The starting design was a helical minibinder of 94 residues, set against the bacterial quinol monooxygenase YgiN.

Target sequence: MAQRLTVEFFVKAGMEADFEALALPAAARVRADDPGCLQYHFFHALGDSTKYVLVEAWDTAENLAAHGASPAIAGMRELGPLLAERSILHRYED

Starting binder sequence: SKKYLKIARELYEDLEEILEEEELSDEEIEEIHDKLSAKYLKYLKDKEIPEEVKEIIANFLSYLYKVAFGFVSLEEVREELEKLRDKAKEILKR

Predicted complex (target, then binder):
Amino acid sequence: MAQRLTVEFFVKAGMEADFEALALPAAARVRADDPGCLQYHFFHALGDSTKYVLVEAWDTAENLAAHGASPAIAGMRELGPLLAERSILHRYED
Amino acid sequence: SKKYLKIARELYEDLEEILEEEELSDEEIEEIHDKLSAKYLKYLKDKEIPEEVKEIIANFLSYLYKVAFGFVSLEEVREELEKLRDKAKEILKR
Repeated sequence: MAQRLTVEFFVKAGMEADFEALALPAAARVRADDPGCLQYHFFHALGDSTKYVLVEAWDTAENLAAHGASPAIAGMRELGPLLAERSILHRYED
Repeated sequence: SKKYLKIARELYEDLEEILEEEELSDEEIEEIHDKLSAKYLKYLKDKEIPEEVKEIIANFLSYLYKVAFGFVSLEEVREELEKLRDKAKEILKR
């Protein structure tokens, strides 16, 4: 059963380039290396440079779980200091 | 097959430990996620483990990953972790 989720990120004003420099290469690695990845892209809000959403899709819950321990996302921990507020995660069931 | 009962008991205990914490540092959460990924990921491909147990594992590790990477707080997933603990306990009653 496909697993679909979004993560909304609220980046500190002025840190958008730093956010993208970490986030975009990580997303490319996830798409290339993590088994079961059907989608893993960051989208930028039109009209608000500080707002991004990561859209994810995984073919199984097991592959999503393995993604959490993947080397592909190791550098994404560095995104936290760039955020103005806590991210919002939504999981979409089936 | 009673291997899954041992796993369900360990899941119950690990979930209880996390749920007893009001707050964990970023470092502590990362260490827990690493430890529990190493402990449980192998069972997701084990044909002798019931799918119900694998679902608990997959969801547990996925929530831990999201907390460890700062996408959500432990408080935001507390209710979901409680549901996983209750599922593990239900399995142990069998």

Every structure and binding outcome described here was computed, not measured. The binder sat on the target through its second and third helices and the loop after them. Its Tyr65 and Phe69 lay against a helical stretch of the target running from His67 to Arg77, while its Lys66, Phe71 and Val72 reached strands bearing target Val7, Phe9 and Leu89. Binder Glu30 formed a salt bridge with target Arg77.

Round 1 introduced E30W/F69W, which weakened predicted binding. Binder Glu30, in helix 2, had paired with target Arg77, and Phe69, in helix 3, had rested against target Ile73, Met76 and Arg77. The variant could not be placed reliably, so lost charge and added bulk were only possible causes.

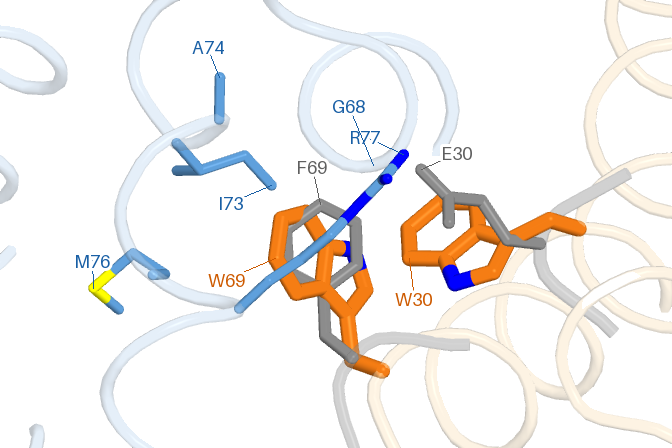
E30W and F69W near target Ile73, Met76 and Arg77, with old side chains gray, new ones orange and target residues blue. In every panel, a dashed line is a polar contact in that particular model; the text goes by what most predictions agree on, which may be fewer bonds.

With A58I/F71M in round 2, predicted affinity fell below that of the starting design. Binder Ala58, in helix 3, had touched target Ala61, and Phe71, in the loop, had met target Val7, Phe9 and Met76. No dependable complex emerged. Crowding at 58 or loss of the ring at 71 might have been responsible.

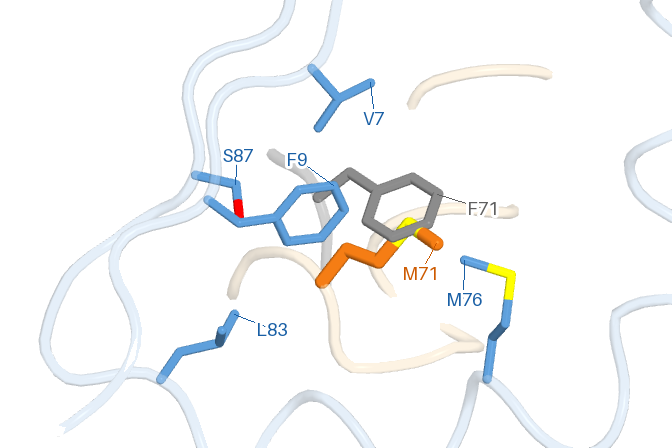
F71M beside target Val7, Phe9 and Met76.

In round 3, L41I/K66I was predicted to outperform the starting design by a wide margin. In binder helix 2, Ile41 kept leucine's contact with target Ala65 and added Ala66. In helix 3, Ile66 reached target Leu5 as well as Leu89, a greasy pair that plausibly suited it better than lysine. Elsewhere, binder Phe71 left target Phe9, and binder His33 gained a hydrogen bond to the backbone of target Gly68. Both mutations were carried forward, and this design became the current lead.

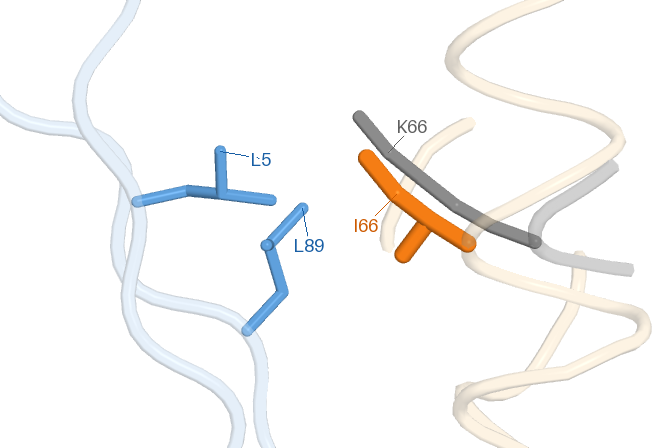
K66I beside target Leu5 and Leu89.

The round 4 variant, F69W/E76W, was strongly disfavored relative to the current lead in predicted binding. Binder Trp69 kept phenylalanine's partners and added target Ala74. In helix 4, Glu76 had hydrogen-bonded to the backbone of target Leu89, whereas Trp76 merely leaned on that residue. Binder His33 and Tyr65 also lost hydrogen bonds, suggesting that the large rings had disturbed the fit.

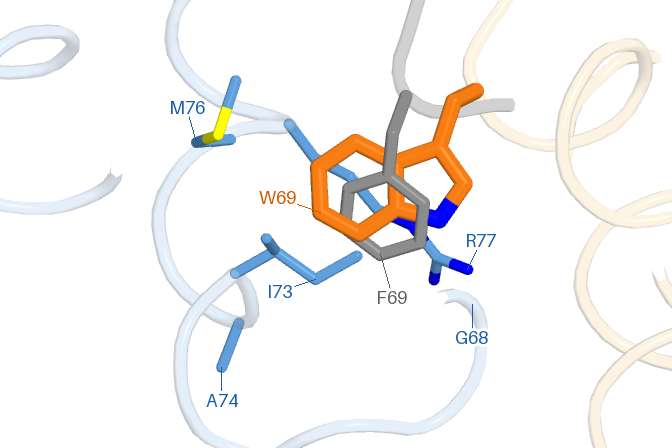
F69W among target Ile73, Ala74, Met76 and Arg77.

Round 5 tested I41K/E76L, and modelled binding weakened. Binder Lys41 gave up isoleucine's contacts with target Ala65 and Ala66 and only grazed Ala69; alanines offer a charged side chain no partner. Leu76 traded the hydrogen bond to target Leu89 for nonpolar contact. Either loss could have mattered.

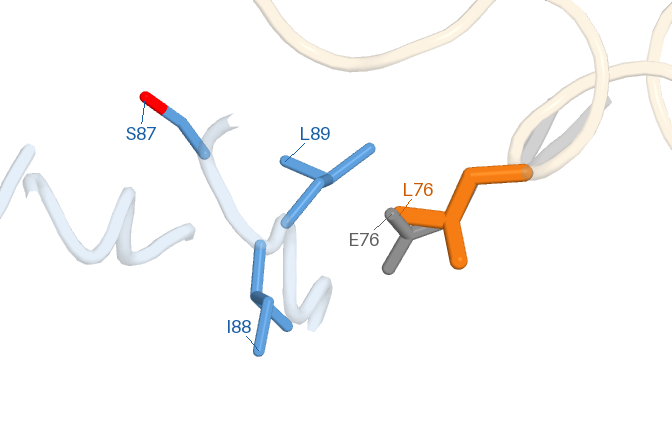
E76L beside target Ser87, Ile88 and Leu89.

For V72I/E76D in round 6, expected affinity dropped below the current lead's. In the binder loop, Ile72 added target Ile88 to valine's contacts with Ser87 and Leu89. Asp76 kept the negative charge but, probably being too short, lost the bond to Leu89 and only brushed Ser87. Binder Tyr65 also lost its hydrogen bond to target Glu56.

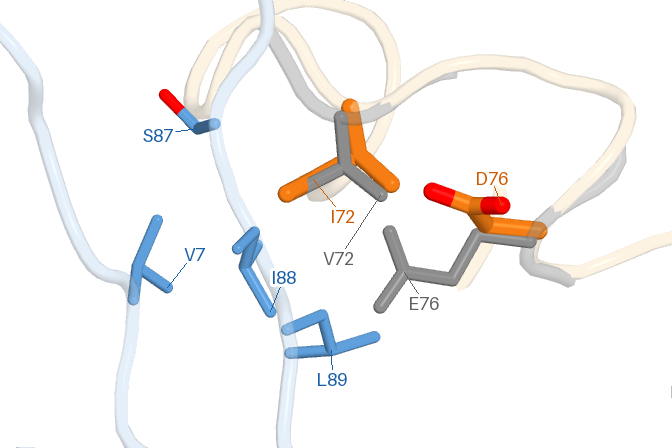
V72I and E76D near target Ser87, Ile88 and Leu89.

In round 7, H33L/E51Q was predicted to underperform the current lead by far. Leucine in binder helix 2 could not reproduce the hydrogen bond from His33 to target Gly68. Glutamine in helix 3 removed a negative charge close to target Glu62, which in principle should have eased repulsion. With the complex unresolved, the contacts could not explain the result.

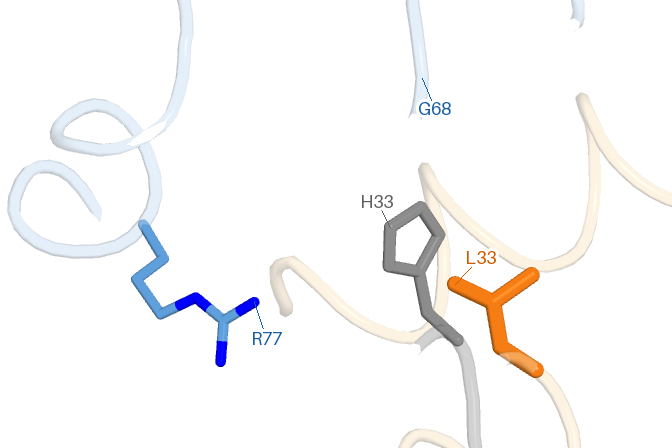
H33L near target Gly68 and Arg77.

Association of the round 8 variant, H33E/F71H, was computed to be much less favorable than that of the current lead. Binder Glu33 exchanged the Gly68 bond for a salt bridge to target Arg77, while Glu30 lost its own, as though the acids competed. His71 kept the contacts Phe71 had made in this lead, with target Arg77, Leu79, Gly80 and Leu83, and added hydrogen bonds to the backbone of Met76 and Gly80. Burying a more polar ring may have cost more than those bonds repaid.

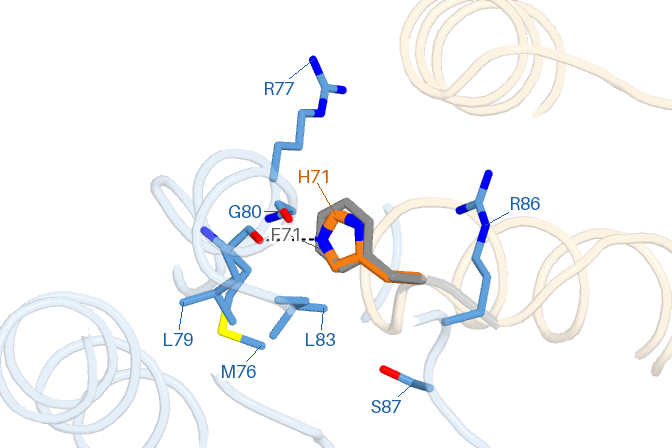
F71H among target Met76, Arg77, Leu79, Gly80 and Leu83.

Round 9 brought Y65M/E76M and a reduction in predicted binding. Binder Tyr65 had hydrogen-bonded to target Tyr40, Glu56 and His67 and lain against Leu64, Gly68 and Ile73. Methionine, lacking both ring and hydroxyl, touched only His67 and Gly68. Met76 lost the Leu89 bond and settled against target Arg86, so the two effects could not be separated.

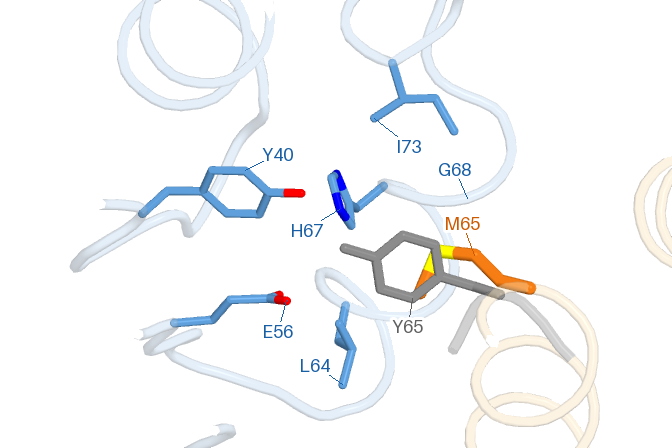
Y65M with target Tyr40, Glu56, His67, Gly68 and Ile73.

With L44K/E76M in round 10, predicted affinity fell steeply. Binder Leu44, in helix 2, had rested against target Glu62, so lysine might have offered a salt bridge, while methionine again removed the acid at 76. The placement was too uncertain to show what either did.

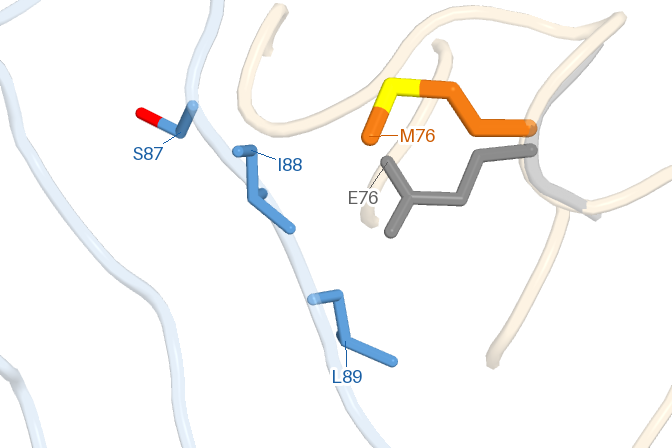
E76M near target Ser87, Ile88 and Leu89.

In round 11, E30L/A58E ranked far behind the current lead in modelled binding. Binder Leu30 could not form a salt bridge with target Arg77, and Glu58 put a charge where alanine had met target Ala61, next to the acidic Glu62. Repulsion was plausible, but no trustworthy complex was obtained.

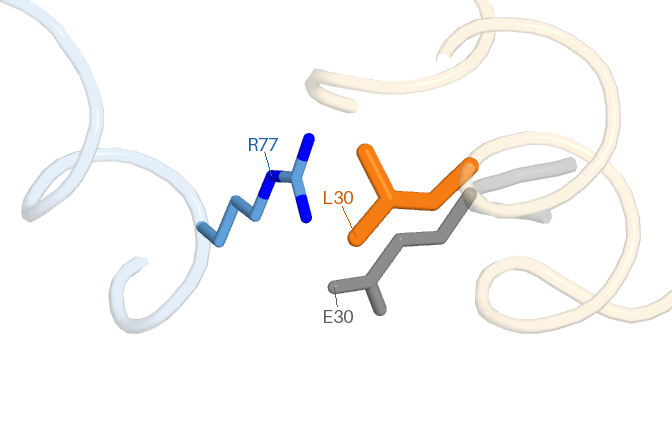
E30L beside target Arg77, with the variant overlaid on the earlier design's pose.

The round 12 variant, I66F/F71Y, was strongly favored over the current lead in predicted association. Binder Phe66 kept target Leu5 and Leu89 and extended to Arg91. Tyr71 left the region around target Leu79 and Leu83 for Val7, Phe9 and Leu89, and its backbone hydrogen bond moved from Ser87 to Leu89. Together the rings probably covered the nonpolar strand surface better, even though binder His33 and Tyr65 lost bonds to target Gly68 and Tyr40. This variant became the current lead, with both mutations retained.

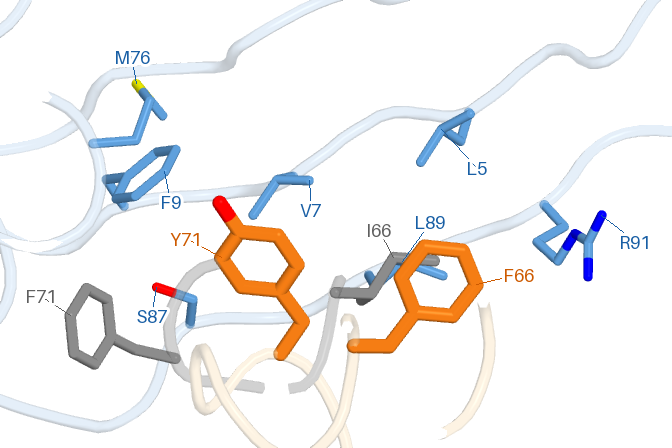
I66F and F71Y against target Leu5, Val7, Phe9, Leu89 and Arg91.

Round 13 made D26Y/F66L, which greatly weakened predicted binding. In binder helix 2, Asp26 had lightly touched target Arg86, and tyrosine found no lasting partner. Leu66 kept target Leu5 and Leu89 but fell short of Arg91, and binder Tyr71 lost its packing against Leu89. This suggested that the ring at 66 helped seat its neighbor, although D26Y may have contributed to the decline.

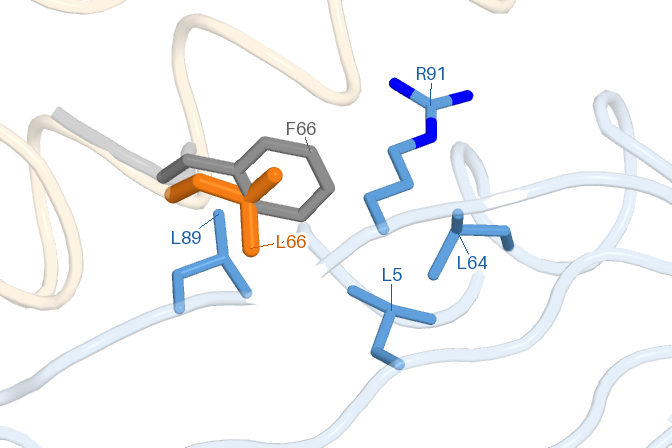
F66L near target Leu5, Leu89 and Arg91.

For E30K/F69P in round 14, computed affinity dropped sharply. Binder Lys30 replaced attraction to target Arg77 with a like charge, and Pro69 lost the ring's contacts with Ile73, Met76 and Arg77. Neither engaged the target consistently, and proline may also have distorted the end of helix 3.

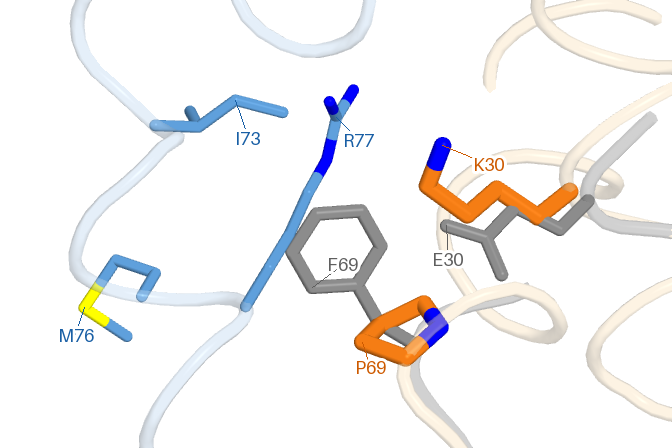
E30K and F69P near target Ile73, Met76 and Arg77.

In round 15, E30M/V72L was predicted to roughly match the current lead. Binder Met30 lay along target Arg77 in place of the salt bridge. Leu72 touched target Leu89, where Val72 had made a backbone hydrogen bond to Arg86, and binder His33 regained its bond to target Gly68. The salt bridge thus appeared dispensable in this combination, but neither mutation was kept.

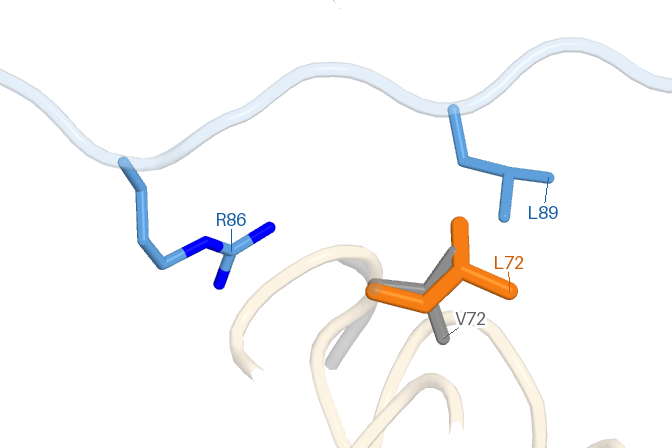
V72L near target Arg86 and Leu89.

Predicted association of the round 16 variant, Y65H/F69L, was about on par with the current lead. Binder His65 lost target His67 but retained Gly68 and Ile73, and Leu69 preserved phenylalanine's contacts with Ile73, Met76 and Arg77. Smaller side chains apparently sufficed to cover this helical surface. The current lead was unchanged.

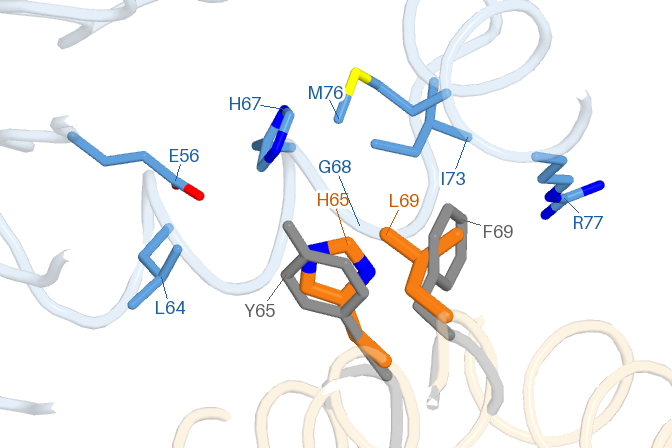
Y65H and F69L near target His67, Gly68, Ile73, Met76 and Arg77.

Round 17 introduced D34W/Y71W, and predicted binding weakened greatly. In binder helix 2, Asp34 had skimmed target Arg77, and tryptophan made no persistent contact. Trp71 still met target Val7, Phe9 and Leu89 but lost the backbone hydrogen bond to Leu89, perhaps because its larger ring displaced the loop. Either mutation could have caused the decline.

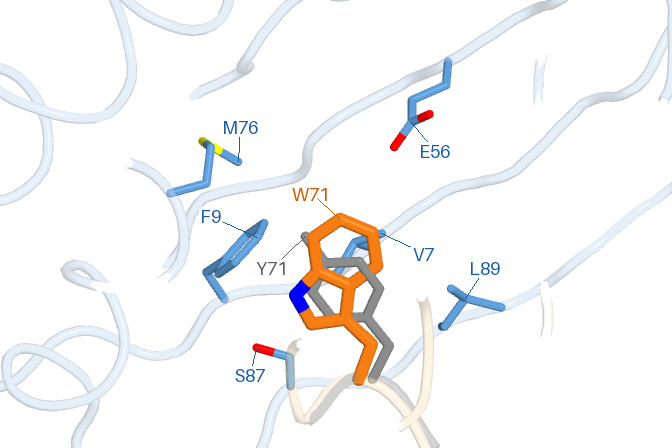
Y71W against target Val7, Phe9 and Leu89.

The best design overall came from round 12 and differed from the start by L41I/K66F/F71Y. Its interface was modelled with confidence, and its predicted binding was far better than that of the starting design.

Final binder sequence: SKKYLKIARELYEDLEEILEEEELSDEEIEEIHDKLSAKYIKYLKDKEIPEEVKEIIANFLSYLYFVAFGYVSLEEVREELEKLRDKAKEILKR

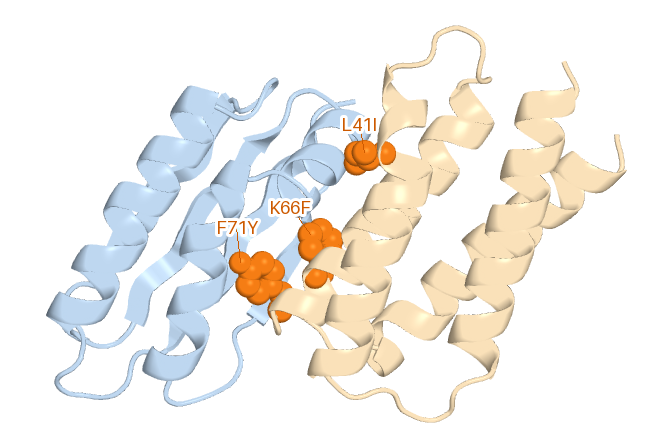
The whole final complex, with the target pale blue, the binder pale orange and side chains that differ from the start as orange spheres.

Because the mutations came in pairs, the preferences at single positions remained inferences. The predictions favored phenylalanine at binder position 66, spanning target Leu5, Leu89 and Arg91, and tyrosine at 71, facing Val7 and Phe9 with its backbone bonded to Leu89. Against the target's helices, they favored isoleucine at 41, tyrosine or histidine at 65, and phenylalanine or leucine at 69. Opposite target Arg77, position 30 accepted glutamate or, alongside Leu72, methionine.

The predictions argued against tryptophan at binder positions 69 and 71, proline at 69, methionine or histidine at 71, and lysine at 30, 41 or 44. Every variant that replaced His33, Ala58 or Glu76 also fared worse, although His33 and Glu76 were not among the final design's main contacts. Overall, the modelled target favored nonpolar and aromatic side chains sized to its surface, with the binder loop held close to the Leu89 strand.